# Side-chain swaps in an antibody Fv against the RecR Toprim domain

The target was the Toprim domain of recombination protein RecR from Acidothermus cellulolyticus.

Target sequence: TVLCVVEEPKDVVAIEKTREFHGRYHVLGGAISPIDGIGPDDLRIRELLQRLADGTVKELILATDPNLEGEATATYLARLVKPLGVRVTRLASGLP

Starting Fv, numbered sequentially along each chain: VH: QVQLVQSGAEVKKPGASVKVSCKAFGYTFTDYYMHWVRQAPGQGLEWVGWIDPEDGETNYAQKFQGRVTMTRDTSISTAYMELSRLRSDDTAVYYCARQPIGSPDQRIWGQGTMVTVSS VL: DIQMTQSPSSVSASVGDRVTIACRASESILSLLNWYQQRPGKAPQLLIYADTKRASGVPSRFSGSGSGTDFTLTINSLQPEDFATYYCQQLLRTPMTFGGGTKLEIK

Folding the sequences together gives this model.
């Protein structure tokens, strides 16, 4: 199973419009932002880990925004998830 | 067959350094993190850290910060752990292990390397 | 750091007995717990992952239960080959700490 991680519900709609992805989504509810005081504990990262724990998700696609906050969030998640043995792919600049 | 083969036993004096190797066989070395775990004689397991062989990124337990360095050589599918300023309480078997979750065919340990630190 | 407390530190039991081993985390680790078996002189081997799931080839007499902070490994109908030391490990965040171990001795 492939799980796509996005920042906000609107991102799900944007990716669905491409008609190139038919897997499932995890909505974080934001991005890590030191300036705005948003850290990992303010996001649905614990819920993501629970979804990964039973090993049914084989690949995680990180589709956070291509900006400073989105890249920081993707980096944090990759460091957290890759050591567990889940394949992690970063969605590049193709995000609508 | 997936296998991790570690270098042989080492005897060192206090203050020296040791570098343990772990060569991977039967899988794409850069696809999986390598973890290092040690076990002092008669003691439990202690997590030392991990390395991402693809880019060399590491994470170490705070107890080892400043004394441990994990590296790799992707051309020979080998991970390394170097521990400096050795003390007698660093005497332990050091294991490399691939990723902590997944099925048994994905989770493997090296045979272990005994490092003895004595005056 | 997340502290993992394992109990008992050792247990003596007879073949056929039922043995339980407890592991407690200092904070919730969700469903991110492994159990390992280590026979003397050998590297540890994965027994249970994701709290309750048996690794391939692990006999059904081994079961894991619990969640959050409190976890149990149960061995039903102990066999001679089960003489070993057992460890839990949390995988929520680094350092990925182990419990102190439980040495199972056969009477």
């Amino acid at each position: 199973t492939v799980l796509c991680v996005v920042e906000e519900p609107k991102d799900v709609v944007a990716i669905e419009k491409t008609r190139e992805f038919h897997g499932r989504y995890h909505v974080l509810g934001g991005a890590i932002s030191p300036i705005d005081g948003i850290g990992p504990d303010d996001l649905r990262i614990r819920e993501l880990l629970q979804r990964l724990a039973d090993g049914t998700v084989k690949e995680l696609i990180l589709a956070t925004d291509p900006n400073l906050e989105g890249e920081a969030t993707a980096t944090y998640l990759a460091r957290l998830v890759k050591p567990l043995g889940v394949r992690v792919t970063r969605l590049a600049s193709g995000l609508p | 067959q997936v296998q991790l083969v570690q270098s042989g036993a080492e005897v060192k004096k206090p203050g020296a350094s040791v570098k343990v190797s772990c060569k991977a066989f039967g899988y794409t070395f850069t696809d999986y993190y390598m973890h290092w775990v040690r076990q002092a004689p008669g003691q439990g397991l202690e997590w030392v850290g991990w390395i991402d062989p693809e880019d060399g990124e590491t994470n170490y337990a705070q107890k080892f910060q400043g004394r441990v360095t994990m590296t790799r050589d992707t051309s020979i599918s080998t991970a390394y752990m170097e521990l400096s300023r050795l003390r007698s309480d660093d005497t332990a078997v050091y294991y490399c292990a691939r990723q902590p979750i997944g099925s048994p065919d994905q989770r493997i340990w090296g045979q272990g390397t005994m490092v003895t630190v004595s005056s | 750091d997340i502290q993992m407390t394992q109990s008992p530190s050792s247990v003596s039991a007879s073949v056929g007995d039922r043995v339980t081993i407890a592991c407690r985390a200092s904070e919730s680790i969700l469903s991110l717990l492994n159990w390992y078996q280590q026979r003397p002189g050998k590297a540890p081997q994965l027994l249970i992952y994701a709290d309750t799931k048996r690794a391939s080839g692990v006999p059904s007499r081994f079961s894991g239960s619990g969640s959050g902070t409190d976890f149990t490994l149960t061995i039903n109908s102990l066999q001679p080959e089960d003489f070993a030391t057992y460890y839990c490990q949390q995988l929520l965040r680094t350092p990925m700490t182990f419990g102190g171990g439980t040495k199972l001795e056969i009477k």

Nothing was measured experimentally; all structures and binding effects were computed predictions.

## Heavy Gln99Ile

Heavy Gln99, in CDR-H3, rested against target Gly85. Swapping it for isoleucine likely made a tighter binder, and this mutant became the reference, the design on which further swaps were made.

Ile99 only grazed target Pro83 and Leu84, but the pose shifted: heavy Ile101 reached target Leu49, and light Lys53 replaced light Leu32 against target Ala53. The benefit may have come from this resettling.

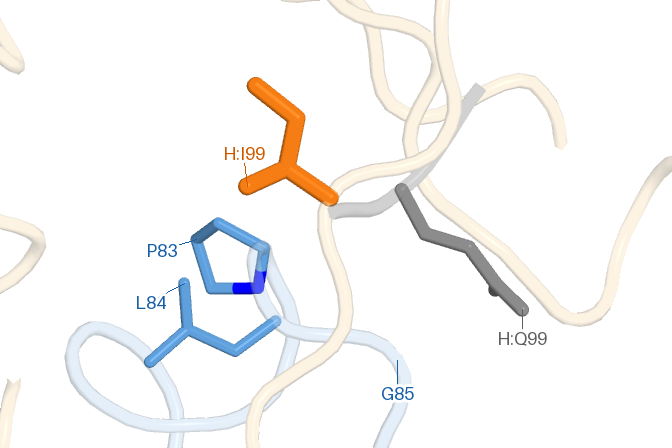
Heavy Gln99Ile beside target Pro83, Leu84 and Gly85, with the old side chain gray, the new one orange and target residues blue. These views use one predicted model apiece and draw its polar contacts as dashes; only those that persist from model to model count as bonds in the text.

## Heavy Tyr33Val

Heavy Tyr33, in CDR-H1, lay against target Lys82 and Pro83. Per the model, valine here probably did not alter affinity, and the reference stood.

Val33 kept both contacts, suggesting that the ring was dispensable. In a shifted pose, heavy Asp55 and Glu57 formed salt bridges with target Lys82, while some packing on target Leu49 was lost.

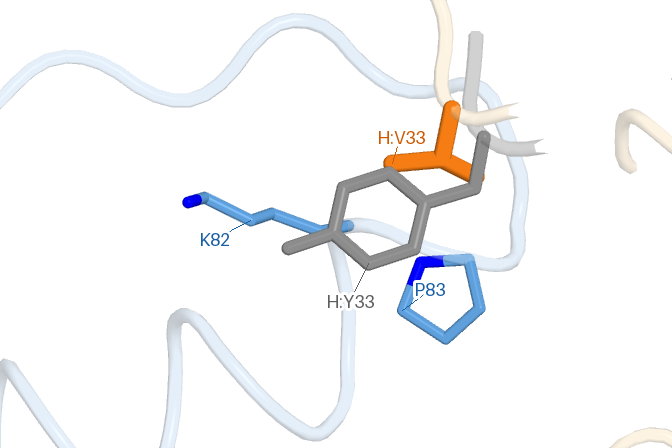
Heavy Tyr33Val beside target Lys82 and Pro83.

## Light Leu30Ile/Ser31Arg/Leu32Gln

In CDR-L1, Leu30 touched target Leu49, Ser31 skimmed target Arg46 and Gln50, and Leu32 met target Leu49 and Leu80. With isoleucine, arginine and glutamine in their respective places, the Fv was predicted to bind far worse.

No reliable pose emerged. Polar glutamine may have suited the target's leucines poorly, but the three swaps were not separated.

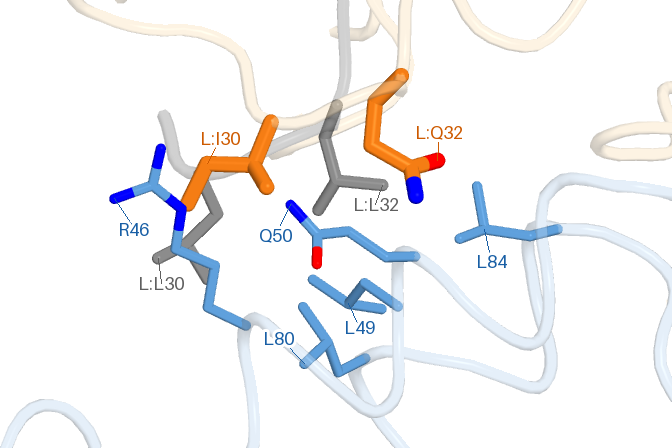
Light Leu30Ile/Leu32Gln beside target Arg46, Leu49, Gln50, Leu80 and Leu84.

## Heavy Arg107Asp

Heavy Arg107, in CDR-H3, had no consistent target contact. Aspartate here likely made a much looser binder.

The complex could not be modelled with confidence, and no lost contact explained the result. Reversing the charge may have disturbed the loop or its electrostatic surroundings.

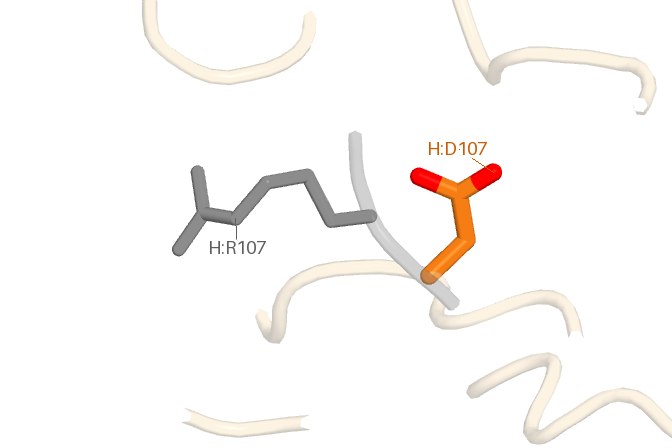
Heavy Arg107Asp laid onto the reference pose, with no target residue near enough to draw.

## Heavy Tyr33Ile

Heavy Tyr33, still against target Lys82 and Pro83, was next swapped for isoleucine. Per the model, this probably lowered affinity.

Ile33 retained both partners, but heavy Ile101 lost target Leu49 and light Lys53 lost target Ala53. Valine had incurred the same losses while gaining other contacts, which may explain why it fared better.

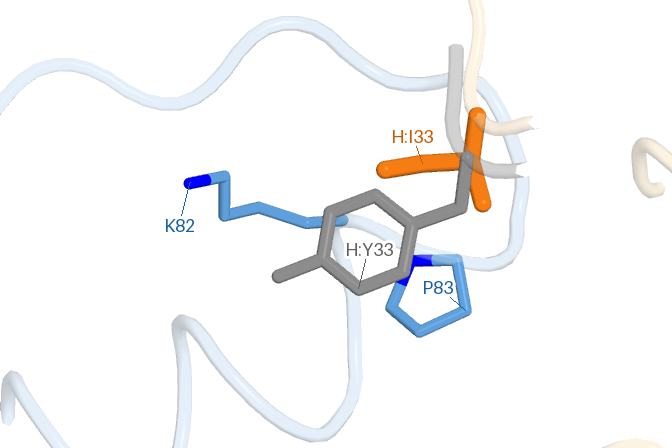
Heavy Tyr33Ile beside target Lys82 and Pro83.

## Heavy Ile101Met

Heavy Ile101, in CDR-H3, nestled among target Leu49, Leu52 and Leu84, sharing a backbone hydrogen bond with the last. With methionine there, the Fv was expected to bind worse.

Met101 kept all these interactions and added target Ala53 and Val86, so the contacts did not explain the decline. A flexible methionine may have cost more to immobilize than a branched isoleucine.

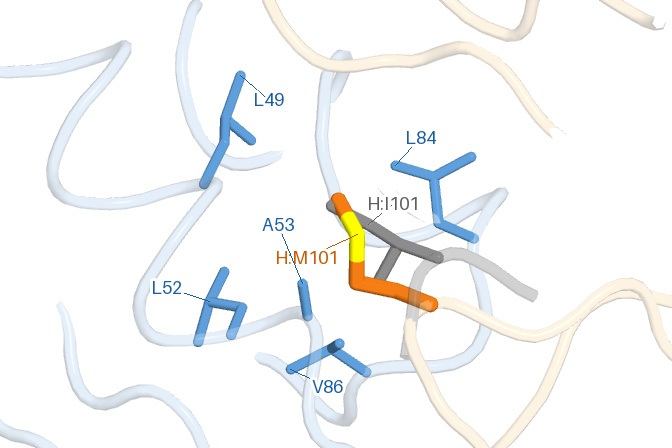
Heavy Ile101Met beside target Leu49, Leu52, Ala53, Leu84 and Val86.

## Heavy Tyr33Lys/Ile99Met

Heavy Tyr33 leaned on target Lys82 and Pro83, while heavy Ile99 brushed target Pro83 and Leu84. Swapping them for lysine and methionine likely loosened binding greatly.

No dependable pose was found. Repulsion between the new lysine and target Lys82 was plausible, although neither swap was tested alone.

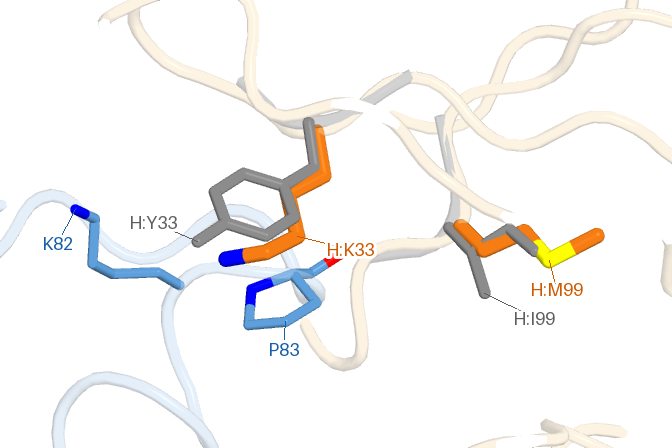
Heavy Tyr33Lys/Ile99Met laid onto the reference pose beside target Lys82 and Pro83.

## Light Leu91Met

Light Leu91, in CDR-L3, sat against target Leu84. Per the model, methionine here probably lowered affinity sharply.

The mutant's placement was uncertain. Since both side chains are nonpolar, leucine's branched shape may have been what mattered.

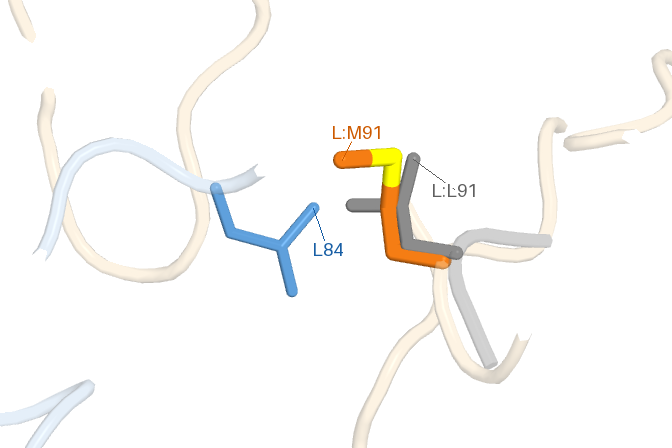
Light Leu91Met laid onto the reference pose beside target Leu84.

## Light Leu30Tyr/Leu92Phe

Light Leu30 contacted target Leu49, and light Leu92, in CDR-L3, just reached target Leu80. Given tyrosine and phenylalanine respectively, the Fv was predicted to bind worse.

Tyr30 lay against target Arg46 and hydrogen-bonded to it, while Phe92 took over target Leu49. Heavy Ile101 replaced light Lys53 at target Ala53. The rings may have fitted less comfortably than the leucines, despite the added bond.

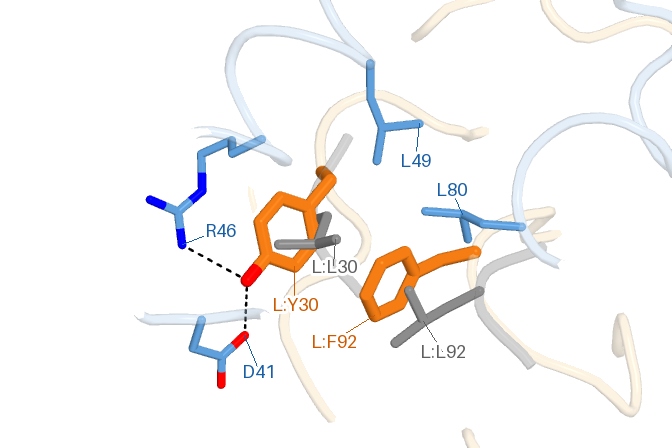
Light Leu30Tyr/Leu92Phe beside target Asp41, Arg46, Leu49 and Leu80.

## Light Leu32Trp

Light Leu32 bridged the helical target residues Leu49 and Leu80. Tryptophan in its place likely made a far looser binder.

No trustworthy pose resulted, perhaps because the indole was too large for the space beside these leucines.

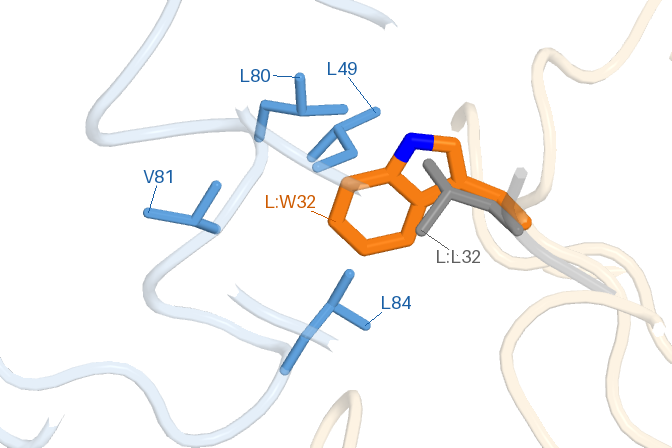
Light Leu32Trp laid onto the reference pose beside target Leu49, Leu80, Val81 and Leu84.

## Heavy Ile101Trp/light Leu91Trp

Heavy Ile101 and light Leu91 both touched target Leu84, and the former also met target Leu49 and Leu52. Per the model, swapping both for tryptophan probably cut affinity severely.

The binding geometry remained unresolved. Two large rings converging on one leucine may have crowded the interface.

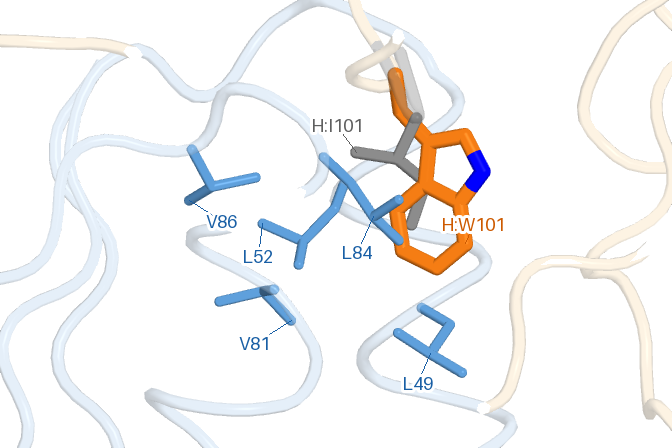
Heavy Ile101Trp laid onto the reference pose beside target Leu49, Leu52, Val81, Leu84 and Val86.

## Heavy Tyr33Val/Glu57Asp/Pro100Gly

In the reference, heavy Tyr33 touched target Lys82 and Pro83, heavy Glu57 in CDR-H2 had no stable partner, and heavy Pro100 in CDR-H3 grazed target Leu84. With valine, aspartate and glycine there, the Fv was predicted to bind better, and this mutant became the reference.

The pose shifted, and target Arg79 gained a salt bridge with heavy Asp57, packing from heavy Trp50 and a hydrogen bond from the heavy Thr58 backbone. Val33 kept the tyrosine's partners, and Gly100 skimmed target Leu84 and Gly85. Heavy Ile101 and light Leu32 left target Leu49. Because Tyr33Val alone had been neutral, the gain probably required the shorter acid, the more flexible loop, or both.

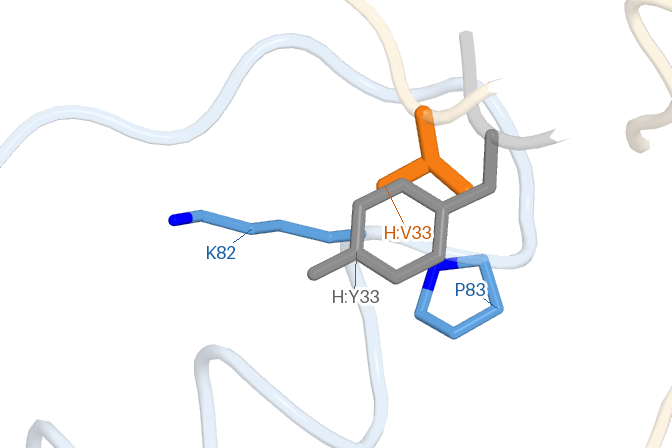
Heavy Tyr33Val beside target Lys82 and Pro83.

## Heavy Val33Glu/His35Ile/Gly100Met

Heavy Val33 touched target Lys82 and Pro83, and heavy Gly100 brushed target Leu84 and Gly85. Heavy His35, in CDR-H1, rested on target Pro83 and hydrogen-bonded to its backbone. Val33Glu/His35Ile/Gly100Met likely made a much looser binder.

Ile35 had no lasting contact, Glu33 and Met100 made only glancing ones, and heavy Trp50 traded target Arg79 for Lys82. Losing the hold on target Pro83 was a plausible cause, though no single swap could be blamed.

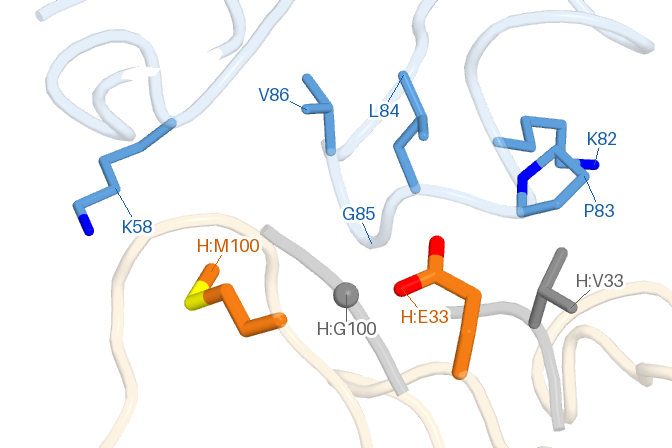
Heavy Val33Glu/Gly100Met beside target Lys58 and Lys82 through Val86.

## Heavy Arg107Glu/light Leu30Phe/Leu91Tyr

Heavy Arg107 now hydrogen-bonded to the backbone of target Gly85. Light Leu30 touched target Leu49 and Gln50, and light Leu91 met target Leu84. Per the model, swapping the three for glutamate, phenylalanine and tyrosine probably lowered affinity greatly.

Glu107 lost the bond, Phe30 lay against target Arg46 and Gln50, and Tyr91 stayed on target Leu84. The result echoed Arg107Asp, suggesting that an acid was unwelcome there, although either ring could have contributed.

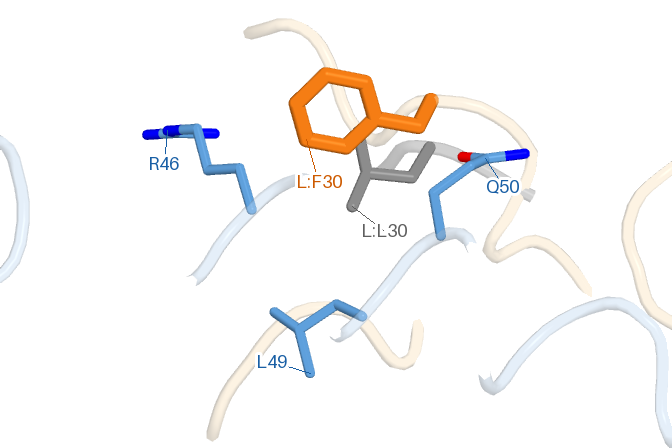
Light Leu30Phe beside target Arg46, Leu49 and Gln50.

## Heavy Asp55Asn/Asp105Gly

Heavy Asp55, in CDR-H2, scarcely reached target Lys82, and heavy Asp105, in CDR-H3, had no persistent target contact. With asparagine and glycine in their places, the Fv was expected to bind better, and this mutant became the reference.

Neither new residue held a target contact, but heavy Glu54 gained a salt bridge with target Lys82. Removing a neighboring charge may have let that glutamate settle, though Asp105Gly could also have helped.

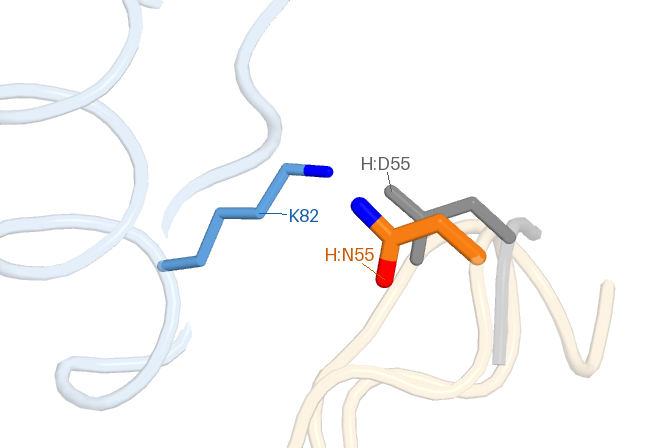
Heavy Asp55Asn beside target Lys82.

## Heavy Pro104Gly

Heavy Pro104, in CDR-H3, had no regular partner on the target. Glycine here likely left binding neither tighter nor looser, and the reference stood.

Gly104 merely grazed target Lys58, consistent with a peripheral position.

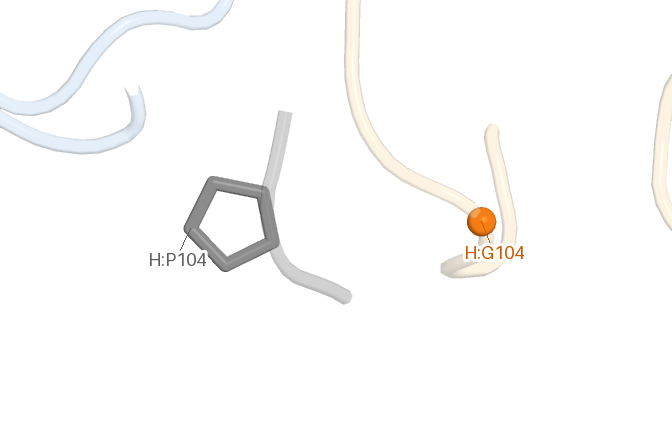
Heavy Pro104Gly, with the reference laid onto the mutant's pose and no target residue near enough to draw.

## What the predictions favored

The best design carried heavy Tyr33Val/Asp55Asn/Glu57Asp/Gln99Ile/Pro100Gly/Asp105Gly and an unchanged light chain. It was predicted to bind far better than the starting Fv, through a confidently modelled interface.

Final sequence: VH: QVQLVQSGAEVKKPGASVKVSCKAFGYTFTDYVMHWVRQAPGQGLEWVGWIDPENGDTNYAQKFQGRVTMTRDTSISTAYMELSRLRSDDTAVYYCARIGIGSPGQRIWGQGTMVTVSS VL: DIQMTQSPSSVSASVGDRVTIACRASESILSLLNWYQQRPGKAPQLLIYADTKRASGVPSRFSGSGSGTDFTLTINSLQPEDFATYYCQQLLRTPMTFGGGTKLEIK

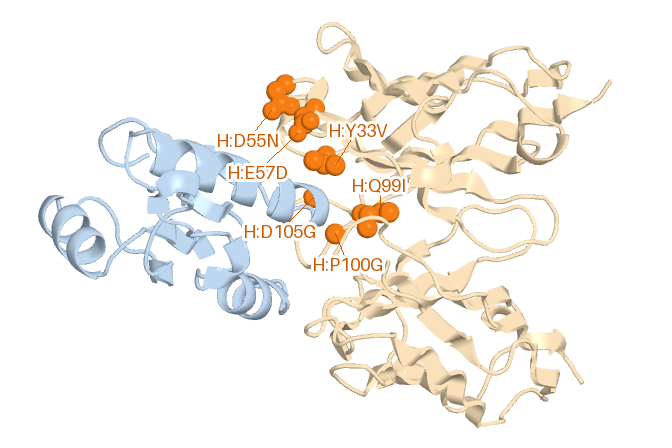
The final complex, with the target pale blue, the binder pale orange and side chains that differ from the start as orange spheres.

The predictions favored a close-fitting, largely nonpolar center around target Pro83 and Leu84. Heavy Val33, His35 and Trp50 and light Met96 surrounded the proline, while heavy Ile101 and light Leu91 met the leucine. Heavy His35 and Ile101 also hydrogen-bonded to the target backbone. Branched aliphatic residues fared best at heavy 99 and 101 and light 30, 32 and 91.

Around this center, the favored design paired acids with target bases: heavy Asp57 with Arg79, heavy Asp52 and Glu54 with Lys82, and heavy Asp31 with Arg87. Heavy Asn55, Gly100 and Gly105 were supported only as parts of combined swaps.

The predictions argued against methionine at heavy 101 or light 91, tryptophan at light 32, isoleucine at heavy 33 and an acid in place of heavy Arg107. Less certainly, combined swaps warned against charging heavy 33, removing heavy His35 or crowding the target's leucines with further aromatic rings.